The starting design is a 77-residue minibinder that lays its third and fourth helices against a mostly helical patch of a TusA family sulfurtransferase from Acetobacteraceae. All structures here are predicted, and every change in binding is computed from them rather than measured.

Target sequence: MQRINIAEMPPHDRAIDITGETCPMTFVRTRLALDSLPEGAILLVRLTGTDPRANVPRAAADQGHDLLDMFDLDDGSAVLVIRKGTA

Starting design: SPRAIVAAYKNDPKKLIKAFGKEIERVAKKKGKPHLVAMGKRELKKNAKFFTDLAEKGEDQELVKAMEEFIPMVMMQ

This is the structural model for those sequences.
Amino acid sequence: MQRINIAEMPPHDRAIDITGETCPMTFVRTRLALDSLPEGAILLVRLTGTDPRANVPRAAADQGHDLLDMFDLDDGSAVLVIRKGTA
Amino acid sequence: SPRAIVAAYKNDPKKLIKAFGKEIERVAKKKGKPHLVAMGKRELKKNAKFFTDLAEKGEDQELVKAMEEFIPMVMMQ
């Protein structure tokens, strides 16, 4: 599973694509998606670029969510797997 | 505050965005970061449709949460 093509995603409750966004909208879009979900639900976030790859996971963790995984796709983007925490 | 701004102006997109910009300015000055006001207002103008679309759809709580995330993220620059 270390090589994931775009058609093969892990189980999830919602997925968003922020590859077209920059700060602060990367954070806004991710926060709203998480806020739409009940505790324990799984969000996939497709993102790209050095800054979102570092900063979006850090912000989600700081907000109390669980970072379950992050893996690269064959088109150079990545998928961040977040479990909605209590926040 | 974002809640007060949405409560007052959710039905008036121009006033909503104007008040949002003033809140960005207020927070930037309170945190001692007045140099971020121009950048914050520029990012708001670039993304204004996102916020006014939420207001038009009646997504008041989502709009408040979006504003509550936007402002601190601007201040982290």

At the center, the binder's Phe50, Phe51, Phe70 and Met73 cover a nonpolar surface formed by the target's Pro24, Met25, Phe27, Val28 and Leu32. On one side, binder Glu43 rests against target Pro24. On the other, binder Lys65 meets target Asp35, and binder Glu69 forms a salt bridge with target Arg31. Each candidate makes one edit to the working design, meaning the best design so far.

The first candidate puts arginine in place of Phe70. Our model suggests that this greatly hinders recognition of the target. The phenylalanine sits among the target's Pro24, Met25 and Val28. The variant cannot be placed reliably, so its contacts are unknown, but burying a charge among those nonpolar side chains is probably costly.

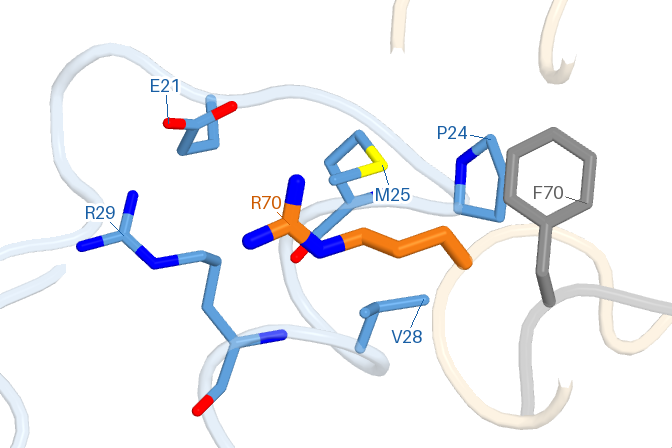
Arginine (orange) in place of Phe70 (gray), laid onto the earlier design's pose, with target residues including Pro24, Met25 and Val28 in blue. Dashes in these pictures mark polar contacts in a single prediction; the discussion ignores those that don't recur across predictions.

With arginine in place of Lys65, predicted affinity is about the same, and lysine stays. The lysine touches target Asp35. Arginine forms a salt bridge with that aspartate but also brings its positive charge near target Arg31, so attraction and repulsion may roughly cancel.

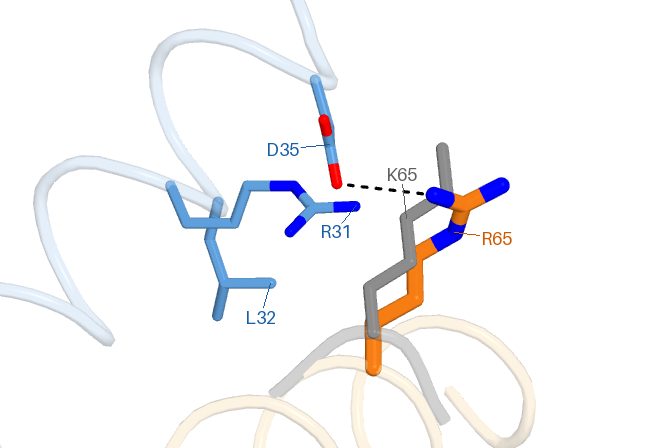
Arginine in place of Lys65, with the target's Arg31, Leu32 and Asp35.

In the candidate with tyrosine in place of Met73, modelled recognition is far poorer than in the working design. Methionine lies against the target's Pro24 and Phe27, whereas the variant has no dependable docked arrangement. A rigid ring may not fit where a flexible chain does.

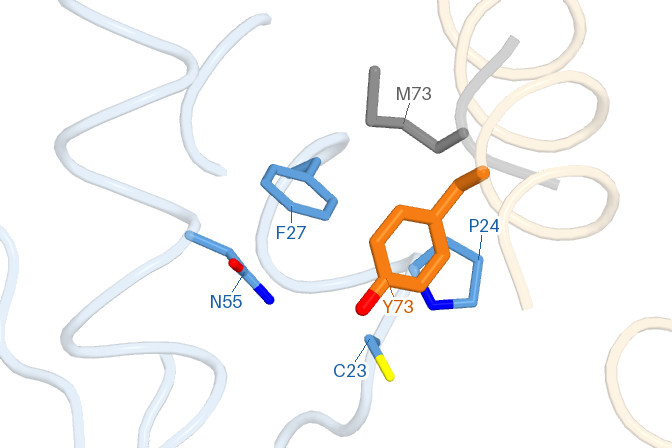
Tyrosine in place of Met73, with the target's Cys23, Pro24, Phe27 and Asn55.

Next comes asparagine in place of Lys65, which the model suggests greatly enhances recognition. Where lysine simply touches target Asp35, asparagine hydrogen bonds to it and rests against target Arg31. Elsewhere, binder Val74 gains contact with target Pro24. A short, neutral amide plausibly suits a spot flanked by opposite charges, since it can engage one without repelling the other. The edit is carried forward.

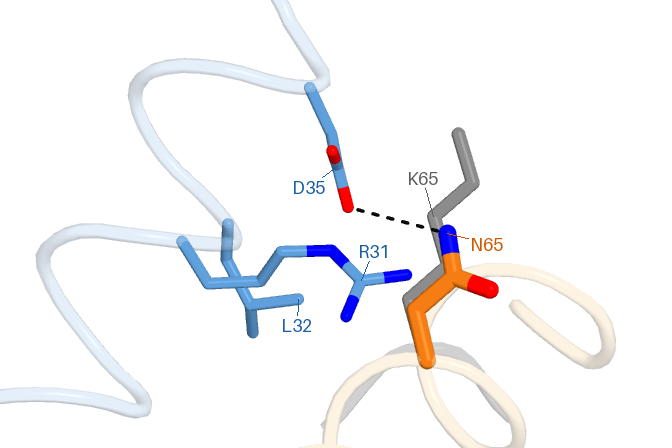
Asparagine in place of Lys65, with the target's Arg31, Leu32 and Asp35.

With lysine in place of Glu43, on the third helix, computed affinity increases. Lysine keeps the glutamate's contact with target Pro24 and also reaches target Cys23, hydrogen bonding to its backbone. Farther off, binder Glu68 gains a salt bridge with target Arg31. Either gain could contribute, as could removing the acid. Lys43 joins the working design.

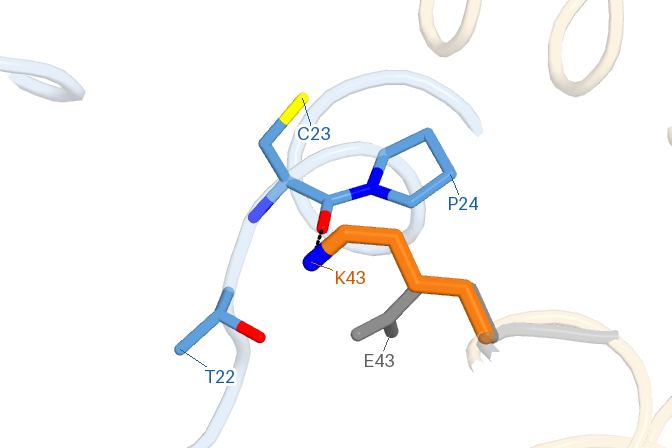
Lysine in place of Glu43, with the target's Thr22, Cys23 and Pro24.

With alanine in place of Glu69, predicted recognition improves over the working design. Alanine gives up the salt bridge to target Arg31 and a hydrogen bond to target Gln63, yet still touches the target's Phe27, Val28 and Arg31. Its neighbors take up the polar work: Asn65 adds a hydrogen bond to target Arg31 and closer contact with Asp35, and the backbone of binder Glu68 bonds to target Gln63. A salt bridge may not be worth holding a charge against a partly nonpolar surface. Ala69 is kept.

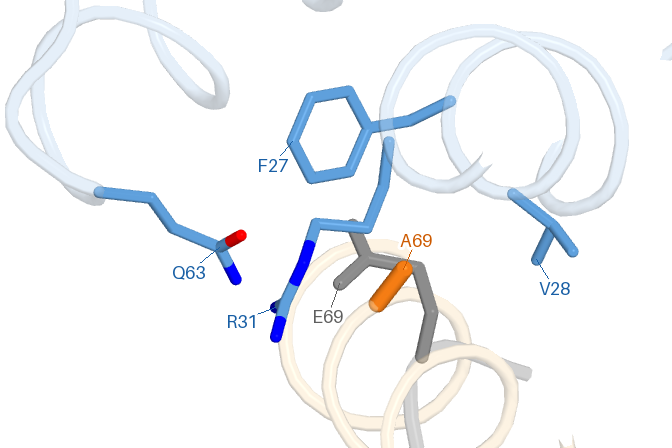
Alanine in place of Glu69, with the target's Phe27, Val28, Arg31 and Gln63.

Phenylalanine in place of Lys43, the model suggests, has little effect on recognition. The ring still meets the target's Cys23 and Pro24 but cannot make the backbone hydrogen bond, and binder Phe51 loses touch with target Met25. That bond thus seems dispensable. Lysine's advantage over glutamate may lie in what it shares with phenylalanine: contact with Cys23 and no negative charge. Lys43 stays.

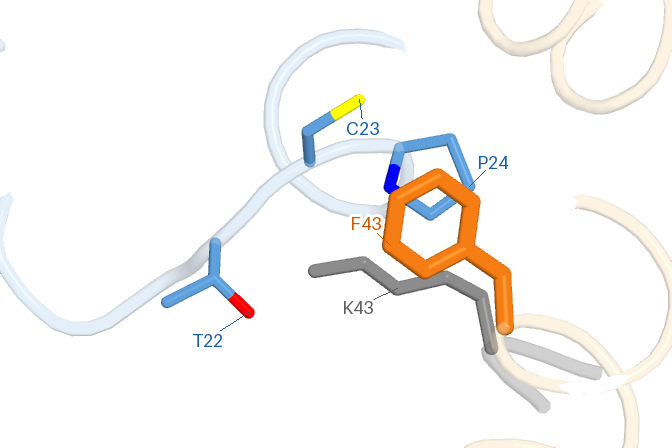
Phenylalanine in place of Lys43, with the target's Thr22, Cys23 and Pro24.

With tryptophan in place of Asn65, predicted affinity decreases sharply. The large ring spreads over the target's Arg31, Leu32 and Asp35, but the hydrogen bonds to Arg31 and Asp35 disappear, and binder Glu62 parts from target Leu32. Broader coverage apparently cannot replace well-matched polar partners.

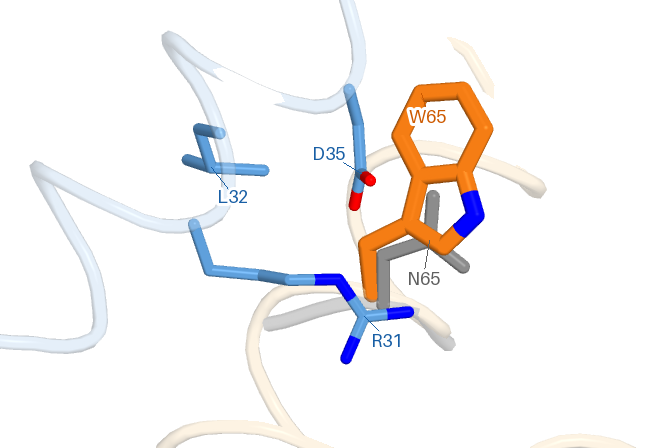
Tryptophan in place of Asn65, with the target's Arg31, Leu32 and Asp35.

In the candidate with glutamine in place of Met73, computed recognition is poorer than in the working design. By now the methionine reaches the target's Asn55 and Val56 as well as Pro24 and Phe27, and glutamine retains only the latter pair. Binder Asn65 also loses its hydrogen bond to target Arg31, binder Glu68 its bond to target Gln63, and binder Met76 its contact with target Ala59. Glutamine is similar in length to methionine, so its polarity is the likely problem.

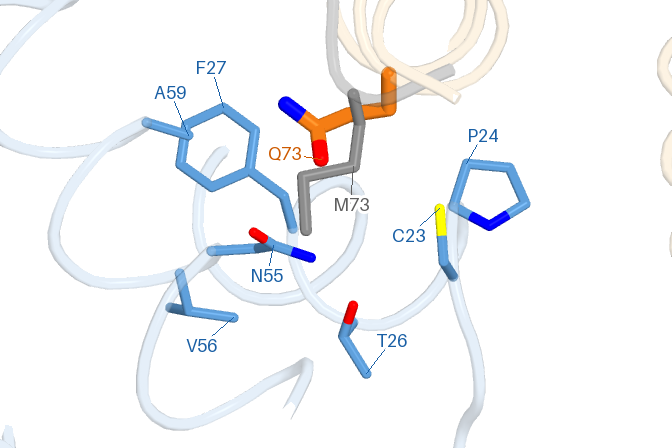
Glutamine in place of Met73, with target residues including Pro24, Phe27, Asn55 and Val56.

Glutamate in place of Asn65 hinders recognition, according to the model. The hydrogen bonds to the target's Arg31 and Asp35 are both lost. Although glutamate could in principle pair with the arginine, it ends up against the aspartate, where the negative charges presumably repel.

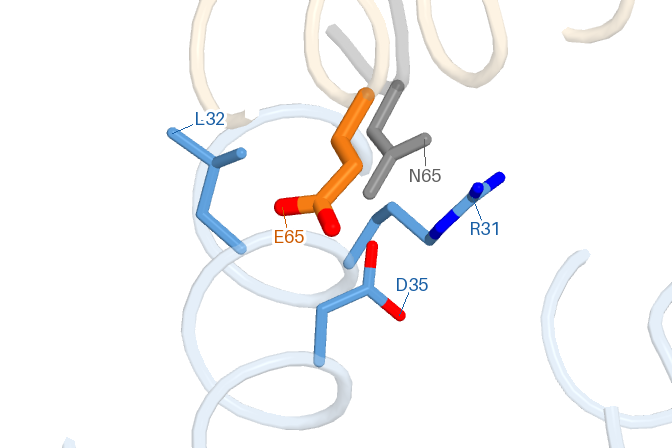
Glutamate in place of Asn65, with the target's Arg31, Leu32 and Asp35.

With lysine in place of Asn65, restoring the starting residue, expected affinity falls steeply. Lysine touches target Asp35 without the asparagine's hydrogen bonds, and its charge lies close to target Arg31. Taken with the glutamate result, this suggests that a charge of either sign finds an unfriendly neighbor here.

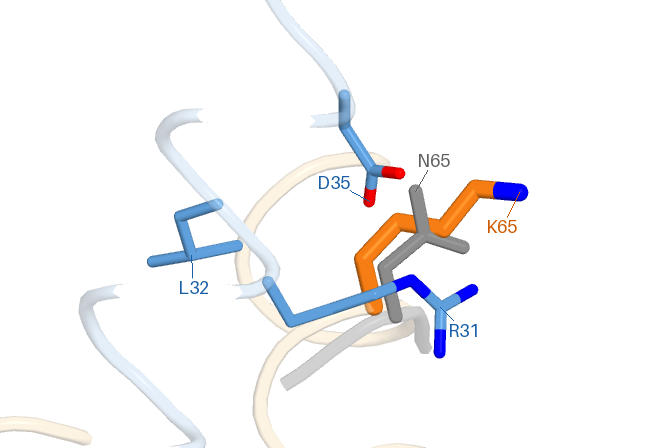
Lysine in place of Asn65, with the target's Arg31, Leu32 and Asp35.

With glycine in place of Met73, modelled recognition is poorer than in the working design. Glycine only grazes the target's Cys23, Pro24 and Phe27 and does not reach Asn55 or Val56. Binder Met76 picks up contact with target Phe27 as binder Ala69 loses it, while Asn65 sits less snugly against target Asp35 and binder Glu68 loses its bond to target Gln63. The cost probably comes from unfilled space, and perhaps from glycine's tendency to loosen a helix.

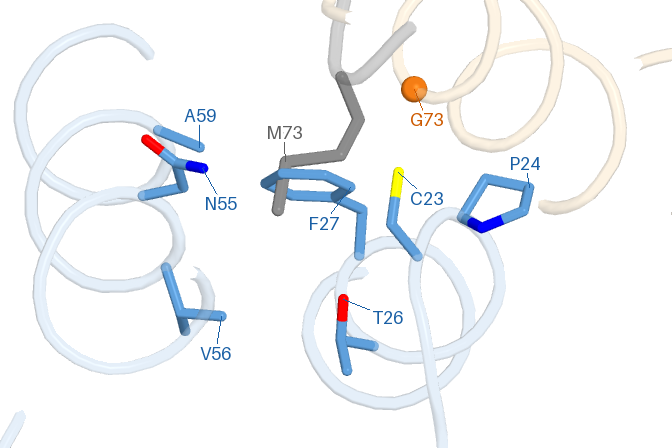
Glycine in place of Met73, with target residues including Cys23, Pro24, Phe27 and Val56.

The next candidate has phenylalanine in place of Ala69, and our model suggests that it strongly hinders recognition. Alanine nestles against the target's Phe27, Val28 and Arg31, but the ring lies over Arg31, Leu32 and Asp35. Binder Asn65 loses its hold on target Arg31, and binder Phe50 separates from target Val28. The ring seems too large for the alanine's niche, disturbing its neighbors as it finds room.

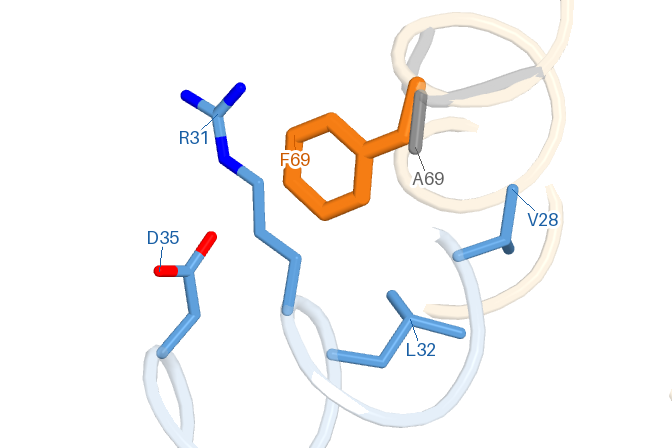
Phenylalanine in place of Ala69, with the old binder laid onto the new pose beside the target's Val28, Arg31, Leu32 and Asp35.

With serine in place of Glu62, predicted affinity is essentially maintained. Glutamate leans on target Leu32, while serine hardly reaches it. This peripheral contact seems to matter little, perhaps because the binder's Phe50 and Ala66 also cover that leucine. The working design keeps Glu62.

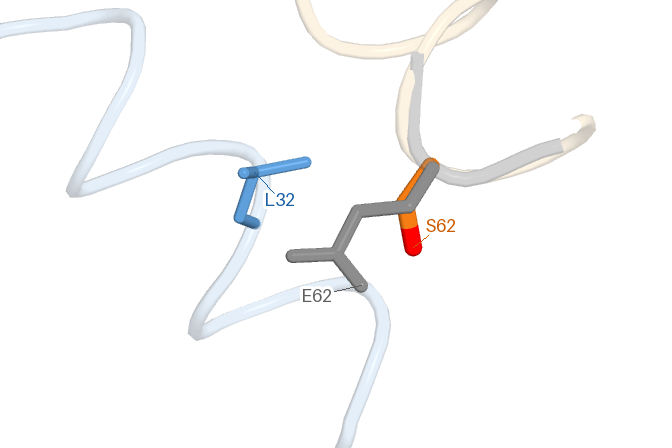
Serine in place of Glu62, with the target's Leu32.

In the candidate with tyrosine in place of Val74, computed recognition is much poorer than in the working design. Both residues touch target Pro24, so the local contact does not explain the result. Elsewhere, binder Asn65 eases away from target Asp35, binder Glu68 loses its bond to target Gln63, and binder Met76 leaves target Ala59. The added bulk may shift how the whole fourth helix sits.

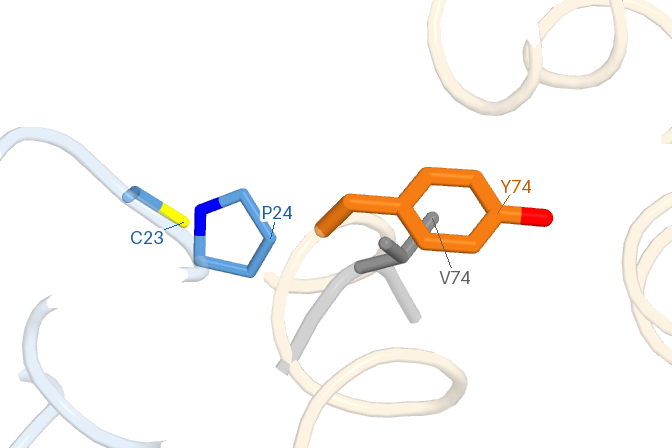
Tyrosine in place of Val74, with the target's Cys23 and Pro24.

Tryptophan in place of Met73 is predicted to hinder recognition severely. The ring meets the target's Cys23, Pro24 and Phe27 but misses Asn55 and Val56. The binder's Phe51 and Ala69 lose contact with target Met25 and Phe27, respectively, and the hydrogen bond to target Gln63 goes too. As with tyrosine at this position, a bulky aromatic appears to be a poor match for the space.

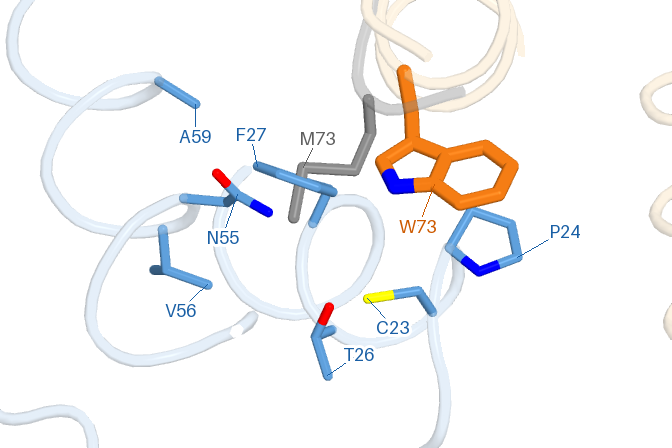
Tryptophan in place of Met73, with target residues including Cys23, Pro24, Phe27 and Asn55.

The best design overall carries lysine in place of Glu43, asparagine in place of Lys65 and alanine in place of Glu69. It is predicted to bind far better than the starting design, and its interface is modelled with confidence.

Final design: SPRAIVAAYKNDPKKLIKAFGKEIERVAKKKGKPHLVAMGKRKLKKNAKFFTDLAEKGEDQELVNAMEAFIPMVMMQ

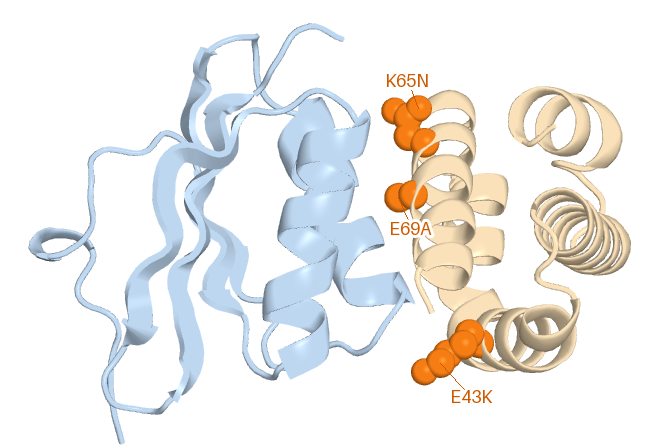
The final complex, with the target in pale blue, the binder in pale orange and the side chains that differ from the start as orange spheres.

For this target, the predictions favor a nonpolar center, with the binder's Phe50, Phe51 and Phe70 gathered around target Met25. Of these only Phe70 is varied, and arginine there fares very badly. Binder position 73 favors methionine, flexible and nonpolar enough to span from target Pro24 to Val56. Glutamine or glycine there is a setback, and tyrosine or tryptophan a large one. Nearby, compact side chains do best, with alanine at 69 and valine at 74 far ahead of the aromatics tried.

At the polar edge, the predictions favor a small, neutral hydrogen-bonding residue at binder position 65, where asparagine links the target's Arg31 and Asp35, leaving the salt bridge to binder Glu68. The rim is more forgiving: position 43 accepts lysine or phenylalanine, and position 62 glutamate or serine. The choices to avoid are charge in the nonpolar center, glutamate at 43, charge or bulk at 65, and large rings at 69, 73 and 74.